# Mutating a minibinder against a DUF2620 domain-containing protein

The target was a DUF2620 domain-containing protein from the Terrabacteria group.

Target sequence: MIRIVVGGQLAKDEIVAAVQKCGGDQVQVTKKGDMQAAMDIKSGAADFYLGSCQTGGGGSLAMAIALCGYNDCLTVASSGHVMSDAEIADAVRSGKRCFGFVVESVDSVVPVLVRAMLEKNGTEG

Starting binder sequence: QTIYSSFSPSQRKIFKKAYKNIKEYIKENGFYEELLKGLLKFARELKDDEELLEFLKKLGYADEEFEEFSDEEMDKFVKSLQ

A model of the two together, with the target as the first chain:
């Protein structure tokens, strides 16, 4: 079971729906405010953080960066640029736990993120 | 009046850590104005939320010194965001 917390201010229900669609019974997804979501990552109450914002510039990710550190966090899609599926999957495999993206990219990046998270969880047991 | 000038020594250390984390993120990922808005929100939460402060202290966030960031620089920075 992978525990995913959704922060940020935008498209939270859409992110939840995309996570549920991709992960089914293998994921637990919860909506929280940015600060509480970041605290859940830091305390180990959640495994991964997802958040969207208007430009992908890290507004949804700022609390996670502040609390968890820059090495745990990555913007995977911004206005005009989306990382490749391989780059997104590599970020999950390398240990990043907090992902931010522009609100338009929910349907393109969330499935890639969740599949990589499930693959990592199955490999590690 | 800046939020930073009202901080205790522990709150100053914690804010400097958050500031460093955001600066390092910008180096790796580029600058976004929303990150500055996030730092201001963090400062406000740190001032107003005693549970958050105690949580971060227990995690050791007030244990590190950041000599590269003076209190004057941090005060000016937070003023620029308010």
């Amino acid at each position: 079971m992978i525990r995913i917390v959704v922060g940020g201010q935008l498209a939270k229900d859409e992110i939840v729906a995309a996570v549920q669609k991709c992960g089914g019974d293998q994921v637990q997804v919860t909506k929280k405010g940015d600060m509480q979501a970041a605290m859940d990552i830091k305390s180990g109450a959640a495994d991964f953080y997802l958040g969207s914002c208007q430009t992908g510039g890290g507004g949804s990710l700022a609390m996670a960066i502040a609390l968890c550190g820059y090495n745990d966090c990555l913007t995977v899609a911004s206005s005009g640029h989306v990382m490749s599926d391989a780059e997104i999957a590599d970020a999950v495999r390398s240990g990043k736990r907090c992902f931010g993206f522009v609100v338009e990219s929910v349907d393109s990046v969330v499935p890639v993120l969740v599949r990589a998270m499930l693959e990592k969880n199955g490999t590690e047991g | 009046q800046t939020i930073y000038s009202s901080f205790s020594p522990s709150q100053r250390k914690i804010f400097k850590k958050a500031y460093k984390n955001i600066k390092e993120y910008i180096k790796e990922n580029g600058f976004y104005e929303e990150l500055l808005k996030g730092l201001l929100k963090f400062a406000r939460e740190l001032k107003d939320d005693e549970e958050l402060l105690e949580f971060l202290k227990k995690l050791g966030y007030a244990d590190e010194e950041f000599e590269e960031f003076s209190d004057e620089e941090m005060d000016k920075f937070v003023k620029s965001l308010q």

All structures and binding outcomes described here were computed by a predictive model, and none was measured.

## Y25L

The first mutant, Y25L, gave a large predicted loss against the starting design. Tyr25, on the binder's first helix, had rested against target Leu61, Ile65, Tyr70 and Cys73 while hydrogen bonding to both the backbone and side chain of target Thr75. With leucine there, the binder could no longer be placed reliably. Leucine is shorter and has no hydroxyl, so it probably could neither span that surface nor replace the bonds.

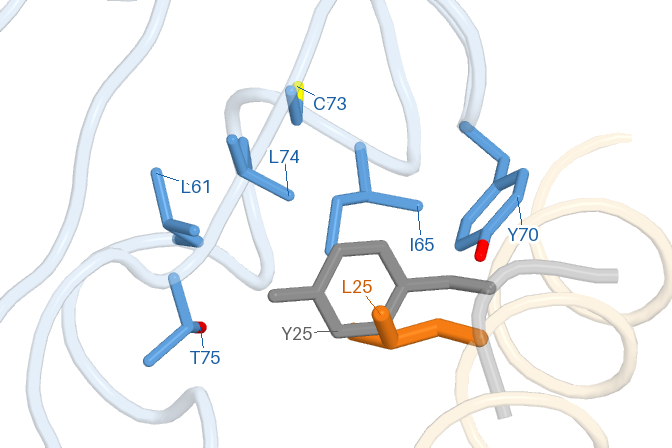
Y25L is shown near target Ile65, Tyr70, Cys73 and Thr75, with the old side chain in gray, the new one in orange and target residues in blue. Here and below, any dashes link polar atoms that lie close in one sampled model; a bond that most other predictions lack is treated as absent in the text.

## E28K/N29Q

E28K/N29Q brought a predicted gain and became the current lead. Both positions lie late in the first helix, and their contacts hardly changed: binder Lys28 leaned on target Tyr70 as the glutamate had, and binder Gln29 only grazed target Leu74, like the asparagine before it. The charge reversal may have helped, but the contacts did not explain the gain, and neither mutation was tested alone.

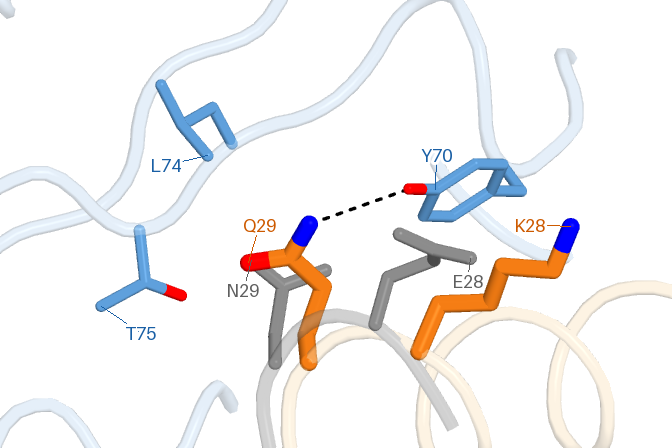
E28K/N29Q is shown beside target Tyr70, Leu74 and Thr75.

## F42K/L52M

Adding F42K/L52M to the current lead caused a large predicted loss. Phe42, on the binder's second helix, had covered a hydrophobic patch formed by target Met35, Met63, Ala66 and Leu67. Lysine reached only the methionines, and binder Glu34 and Glu45 also came away from target Gly59 and Met35, respectively. On the third helix, binder Met52 kept the leucine's contacts with target Met35 and Met39. Putting a charge on the greasy patch was therefore the likelier cause, although the mutations were not separated.

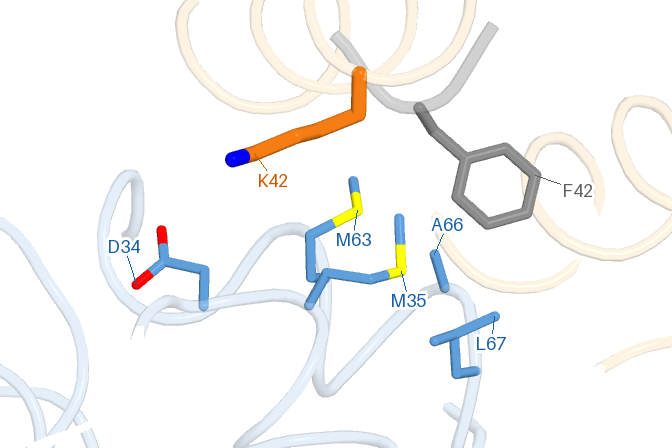
F42K is shown against target Met35, Met63, Ala66 and Leu67.

## K28N/K41G/R44E/L59Q

Predicted binding was essentially unchanged by K28N/K41G/R44E/L59Q, and the current lead stayed. Binder Lys28, Lys41 and Leu59 had lain against target Tyr70, Met63 and Lys42, respectively, and their replacements only brushed those partners. Binder position 44 had no lasting contact before or after. These interactions seemed to contribute little, unless opposing effects cancelled.

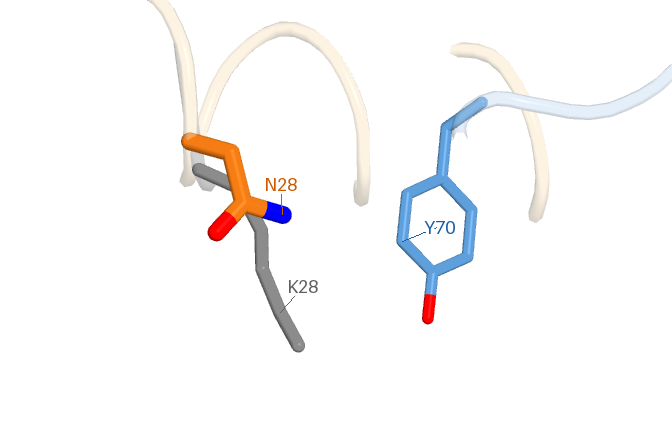
K28N is shown next to target Tyr70.

## F42L

On its own, F42L produced a predicted loss. The leucine still met target Met35 and Met63 but fell short of Ala66 and Leu67, and a new contact between binder Ile22 and target Ala66 did not make up for it. Since both side chains are nonpolar, hydrophobicity alone appeared insufficient here. The broad ring was probably needed to cover the whole patch.

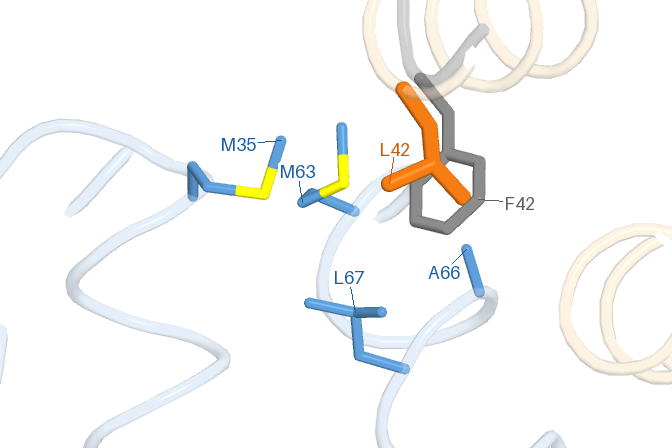
F42L is shown with target Met35, Met63, Ala66 and Leu67.

## Y25E/L35T/F42L/Y61R

A large predicted loss followed from Y25E/L35T/F42L/Y61R, which left no dependable model of the complex. The mutant gave up the binder's Tyr25 and Phe42 rings together. It also replaced binder Leu35, which had sat on target Gly58 and Ala62, and binder Tyr61, a loop residue that had touched target Lys42 and Leu67 and hydrogen bonded to the latter's backbone. Given the earlier results at binder positions 25 and 42, this said little about the other two mutations.

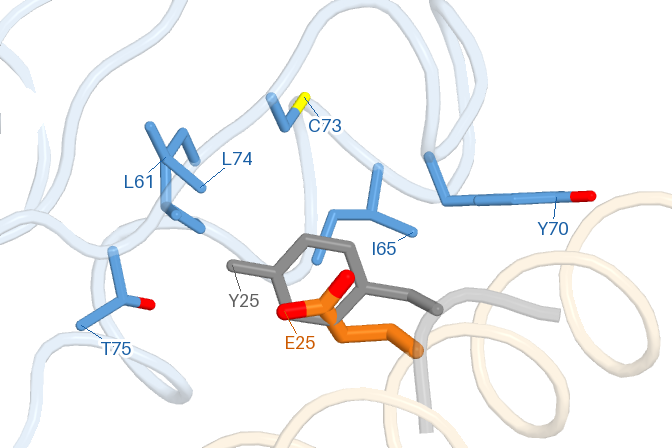
Y25E is shown among target Leu61, Ile65, Tyr70, Cys73 and Thr75.

## A18F

The A18F mutant came out as a predicted loss. Ala18, on the binder's first helix, had fitted against target Ala66. Phenylalanine kept that contact and extended to target Leu67, but binder Phe42 lost its hold on those same residues. The new ring apparently competed for a surface that was already well covered, which suggested that a small side chain here leaves room for a more useful neighbour.

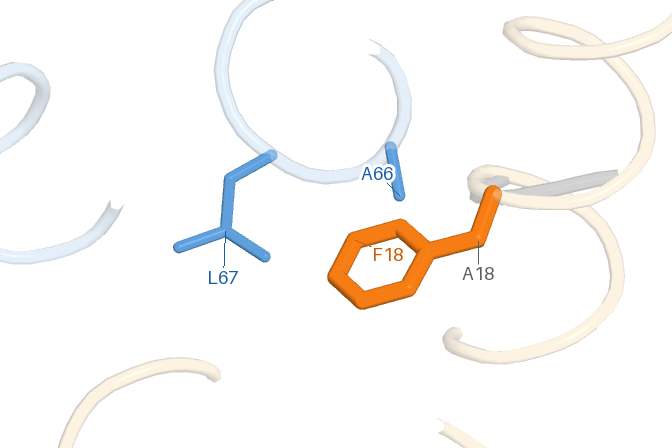
A18F is shown beside target Ala66 and Leu67.

## E34R

E34R led to a large predicted loss. Glu34, on the binder's second helix, lay against target Gly59 in the current lead and had also hydrogen bonded to target Thr55 in the starting design. With arginine, no trustworthy binding arrangement emerged. Glycine-rich stretches at the start of a helix often expose backbone amides that welcome a negative charge, so this part of the target may suit a carboxylate much better than a long, positive side chain.

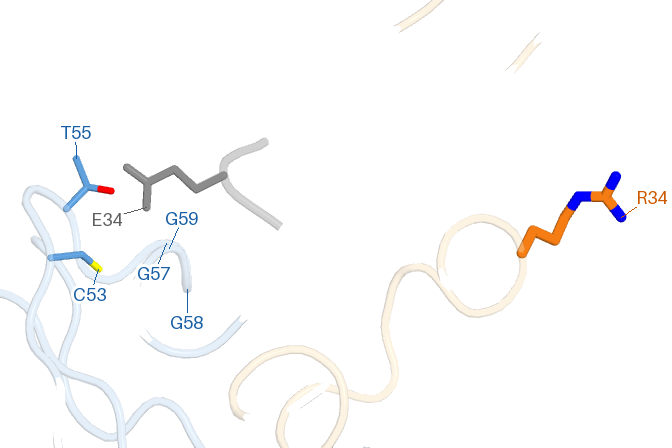
E34R, with the mutant laid onto the earlier design's pose, is shown near target Thr55, Gly57, Gly58 and Gly59.

## I22S/F42H

With I22S/F42H, the predicted loss was large, and the binder's position was again uncertain. Binder Ile22, on the first helix, had contacted target Ala62 and Ile65, next to the patch under binder Phe42. Serine is small and polar, and histidine, though aromatic, is more polar than phenylalanine. Together they probably stripped too much nonpolar cover from the target helix, but the share of each was unknown.

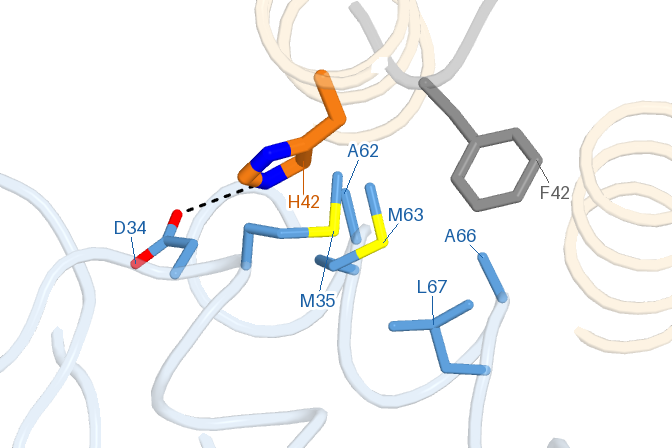
F42H is shown facing target Met35, Ala62, Met63, Ala66 and Leu67.

## D49S/L59K/E67D/F77L

D49S/L59K/E67D/F77L yielded a predicted gain, and all four mutations joined E28K/N29Q in the current lead. Only binder position 59, on the third helix, touched the target consistently, with lysine lying against target Lys42 as leucine had. Binder positions 49 and 67 lay in loops and 77 in the fourth helix.

The differences appeared elsewhere: binder Phe31 picked up target Thr75 and Ser78, and binder Glu34 shifted from target Gly59 to Gly58. The binder may have settled a little differently, though no single mutation could be credited.

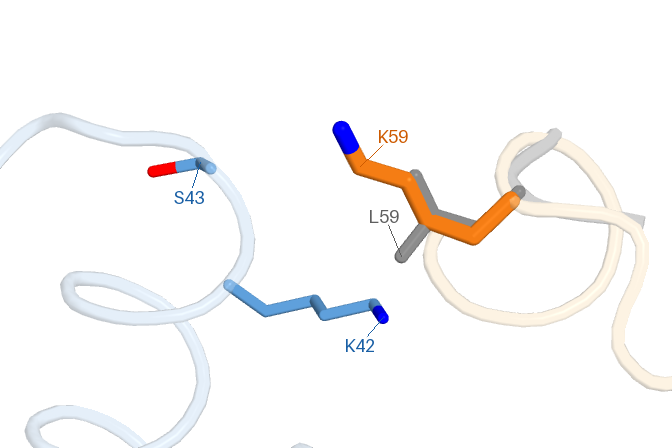
L59K is shown alongside target Lys42 and Ser43.

## E34L/F55Q

Against the updated lead, E34L/F55Q registered a predicted loss. Binder Glu34 had hydrogen bonded to target Thr55 and touched Gly58, whereas leucine, whose side chain cannot make that bond, only skimmed target Thr55 and Gly59. On the third helix, binder Phe55 had stretched across target Met39, Lys42 and Ser43, and glutamine retained just Met39. Either the missing bond or the reduced packing could have been responsible.

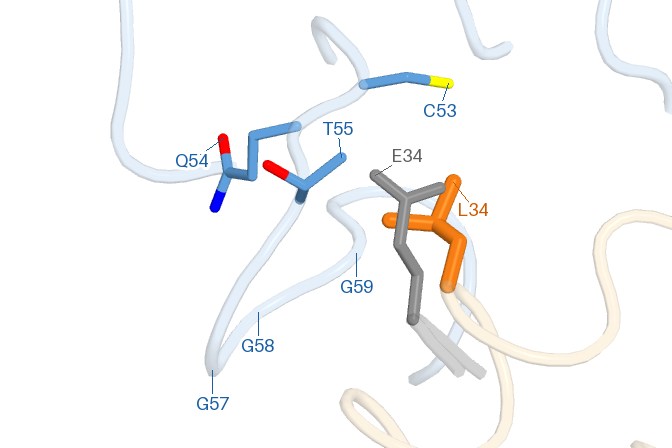
E34L is shown near target Cys53, Thr55, Gly58 and Gly59.

## F66I

The single mutation F66I gave a predicted gain and was carried forward into the current lead. Binder position 66 lay in a loop, and neither side chain made a persistent contact with the target. An effect on the binder's own packing was possible, but the interface offered no explanation.

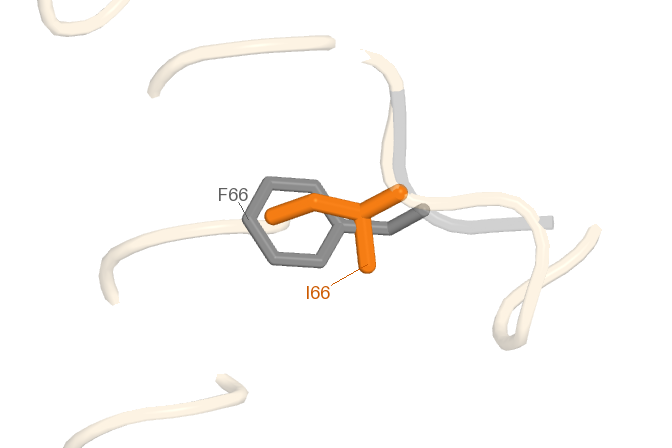
F66I is shown with no target residue close enough to be drawn.

## K37Q

K37Q resulted in a predicted loss. Neither lysine nor glutamine at this second-helix position engaged the target steadily, yet the interface rearranged. Binder Phe31 left target Gly56 and Gly58 while binder Tyr32 moved onto them, binder Glu34 gained target Cys53, and binder Ile22 lost target Ala62. The lysine may have helped indirectly, by keeping its neighbours in a more favorable arrangement.

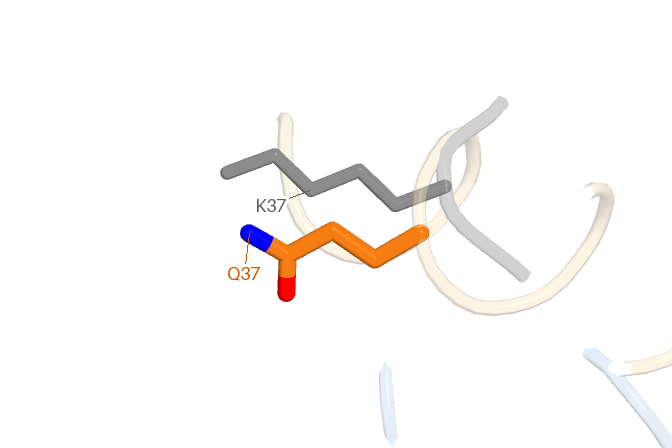
K37Q is shown without target residues, as none lies near enough.

## N21E/L35H/K41H/F42V

For N21E/L35H/K41H/F42V, the outcome was a predicted loss. Asn21, on the binder's first helix, had hydrogen bonded to the backbone of target Ile65 and Ala66. Glutamate, which lacks the amide's donor group, bonded to the backbone of target Tyr70 instead. Binder His35 kept target Gly58 but gave up Ala62 and Ile65, binder Val42 held target Met63 and Ala66 but not Met35 or Leu67, and binder His41 stayed on target Met63.

Other contacts came and went, including a new one between binder Ser49 and target Met35. Thinner hydrophobic packing and the altered backbone bonds were both plausible causes.

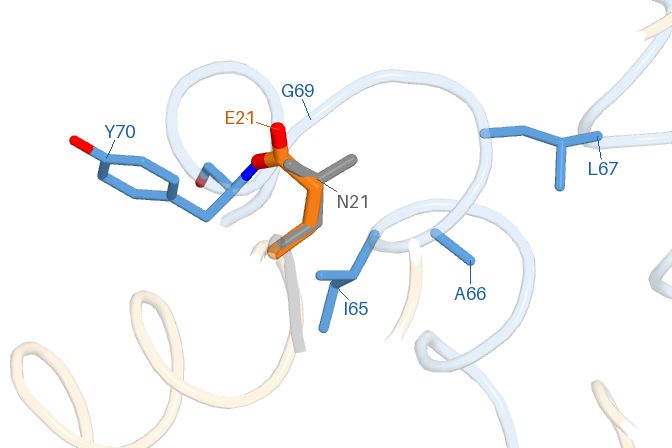
N21E is shown with target Ile65, Ala66, Gly69 and Tyr70.

## K28Q/E34P/L56F/K59R

The K28Q/E34P/L56F/K59R mutant suffered a large predicted loss. Proline at binder position 34 removed the hydrogen bond to target Thr55 and made only glancing contact with target Gly57 and Gly59. Binder Gln28 let go of target Tyr70, and binder Arg59 scarcely reached target Lys42 and Ser43. Binder Phe56 stayed on target Leu67, but binder Tyr61 no longer packed there, perhaps crowded out by the larger ring, and binder Phe31 lost target Gly58. Proline was a reasonable suspect, as it can also distort a helix, but its effect was not isolated.

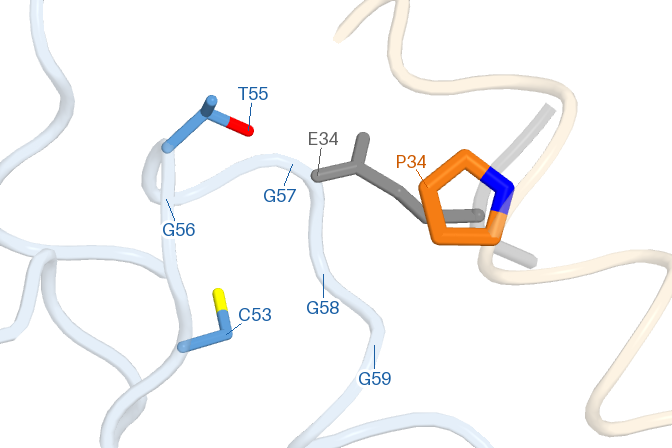
E34P is shown beside target Thr55 and the glycines from Gly56 to Gly59.

## F31Q

A predicted loss came with F31Q. In the current lead, Phe31 reached from the loop between the binder's first two helices to target Gly56, Gly58, Thr75 and Ser78. Glutamine touched only target Gly57, and binder Ile22 slipped off target Ala62. Glycines leave the backbone open to a flat ring, and the flexible, polar glutamine probably could not bridge these two target segments in the same way.

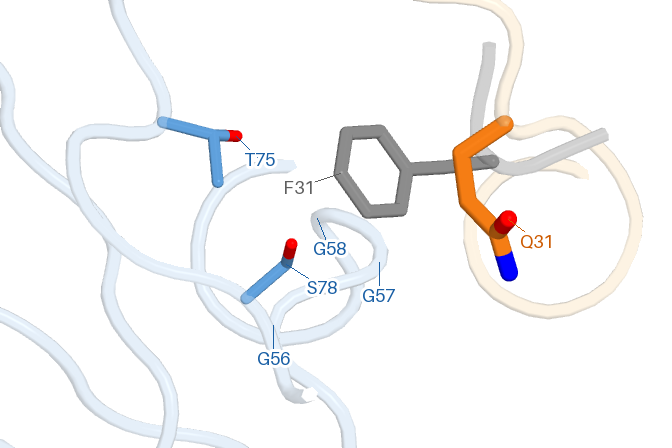
F31Q is shown among target Gly56, Gly57, Gly58, Thr75 and Ser78.

## D48N/S80E

D48N/S80E made no appreciable difference to predicted binding and was not kept. Binder positions 48 and 80, on the second and fourth helices, had no sustained target contact in either form, consistent with the neutral result.

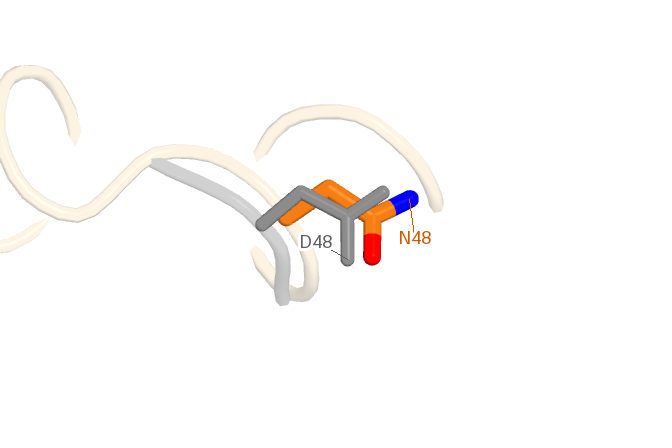
D48N is shown with no target residue within drawing range.

## The final design

The best design overall was the lead established by F66I, carrying E28K/N29Q/D49S/L59K/F66I/E67D/F77L. It showed a large predicted gain over the start, and its interface was modelled with confidence.

Final binder sequence: QTIYSSFSPSQRKIFKKAYKNIKEYIKKQGFYEELLKGLLKFARELKDSEELLEFLKKKGYADEEIDEFSDEEMDKLVKSLQ

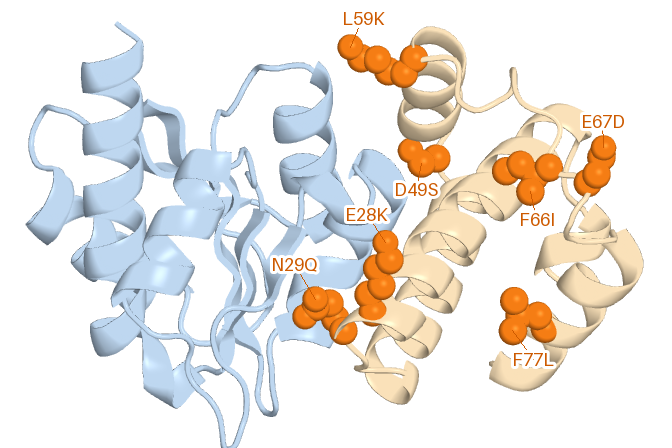
The whole final complex is shown with the target in pale blue, the binder in pale orange and the side chains that differ from the start as orange spheres.

## What this target wants from a binder

The predictions favored nonpolar cover over the target helix bearing Ala62, Met63, Ile65, Ala66 and Leu67. The clearest anchors were binder Phe42, whose ring spanned the patch from target Met35 to Leu67, and binder Tyr25, which combined packing with hydrogen bonds to target Thr75. Leucine was an inadequate substitute for either. At the target's glycine-rich stretch, the model preferred an aromatic ring at binder position 31 and a glutamate at 34, within bonding reach of target Thr55.

Around these, the favored binder kept hydrophobic Ile22, Leu35, Leu52, Phe55 and Leu56, with Asn21 and Tyr61 bonding to the target backbone. These were only changed in combinations, so their individual worth was less certain.

The predictions argued against smaller or polar replacements for the aromatic anchors, a positive charge at binder position 34, and bulk at binder position 18. They also favored Lys37 and Ile66 in the binder, although neither touched the target steadily. Every predicted gain left the anchors intact and came from mutations at the rim of the interface or away from it.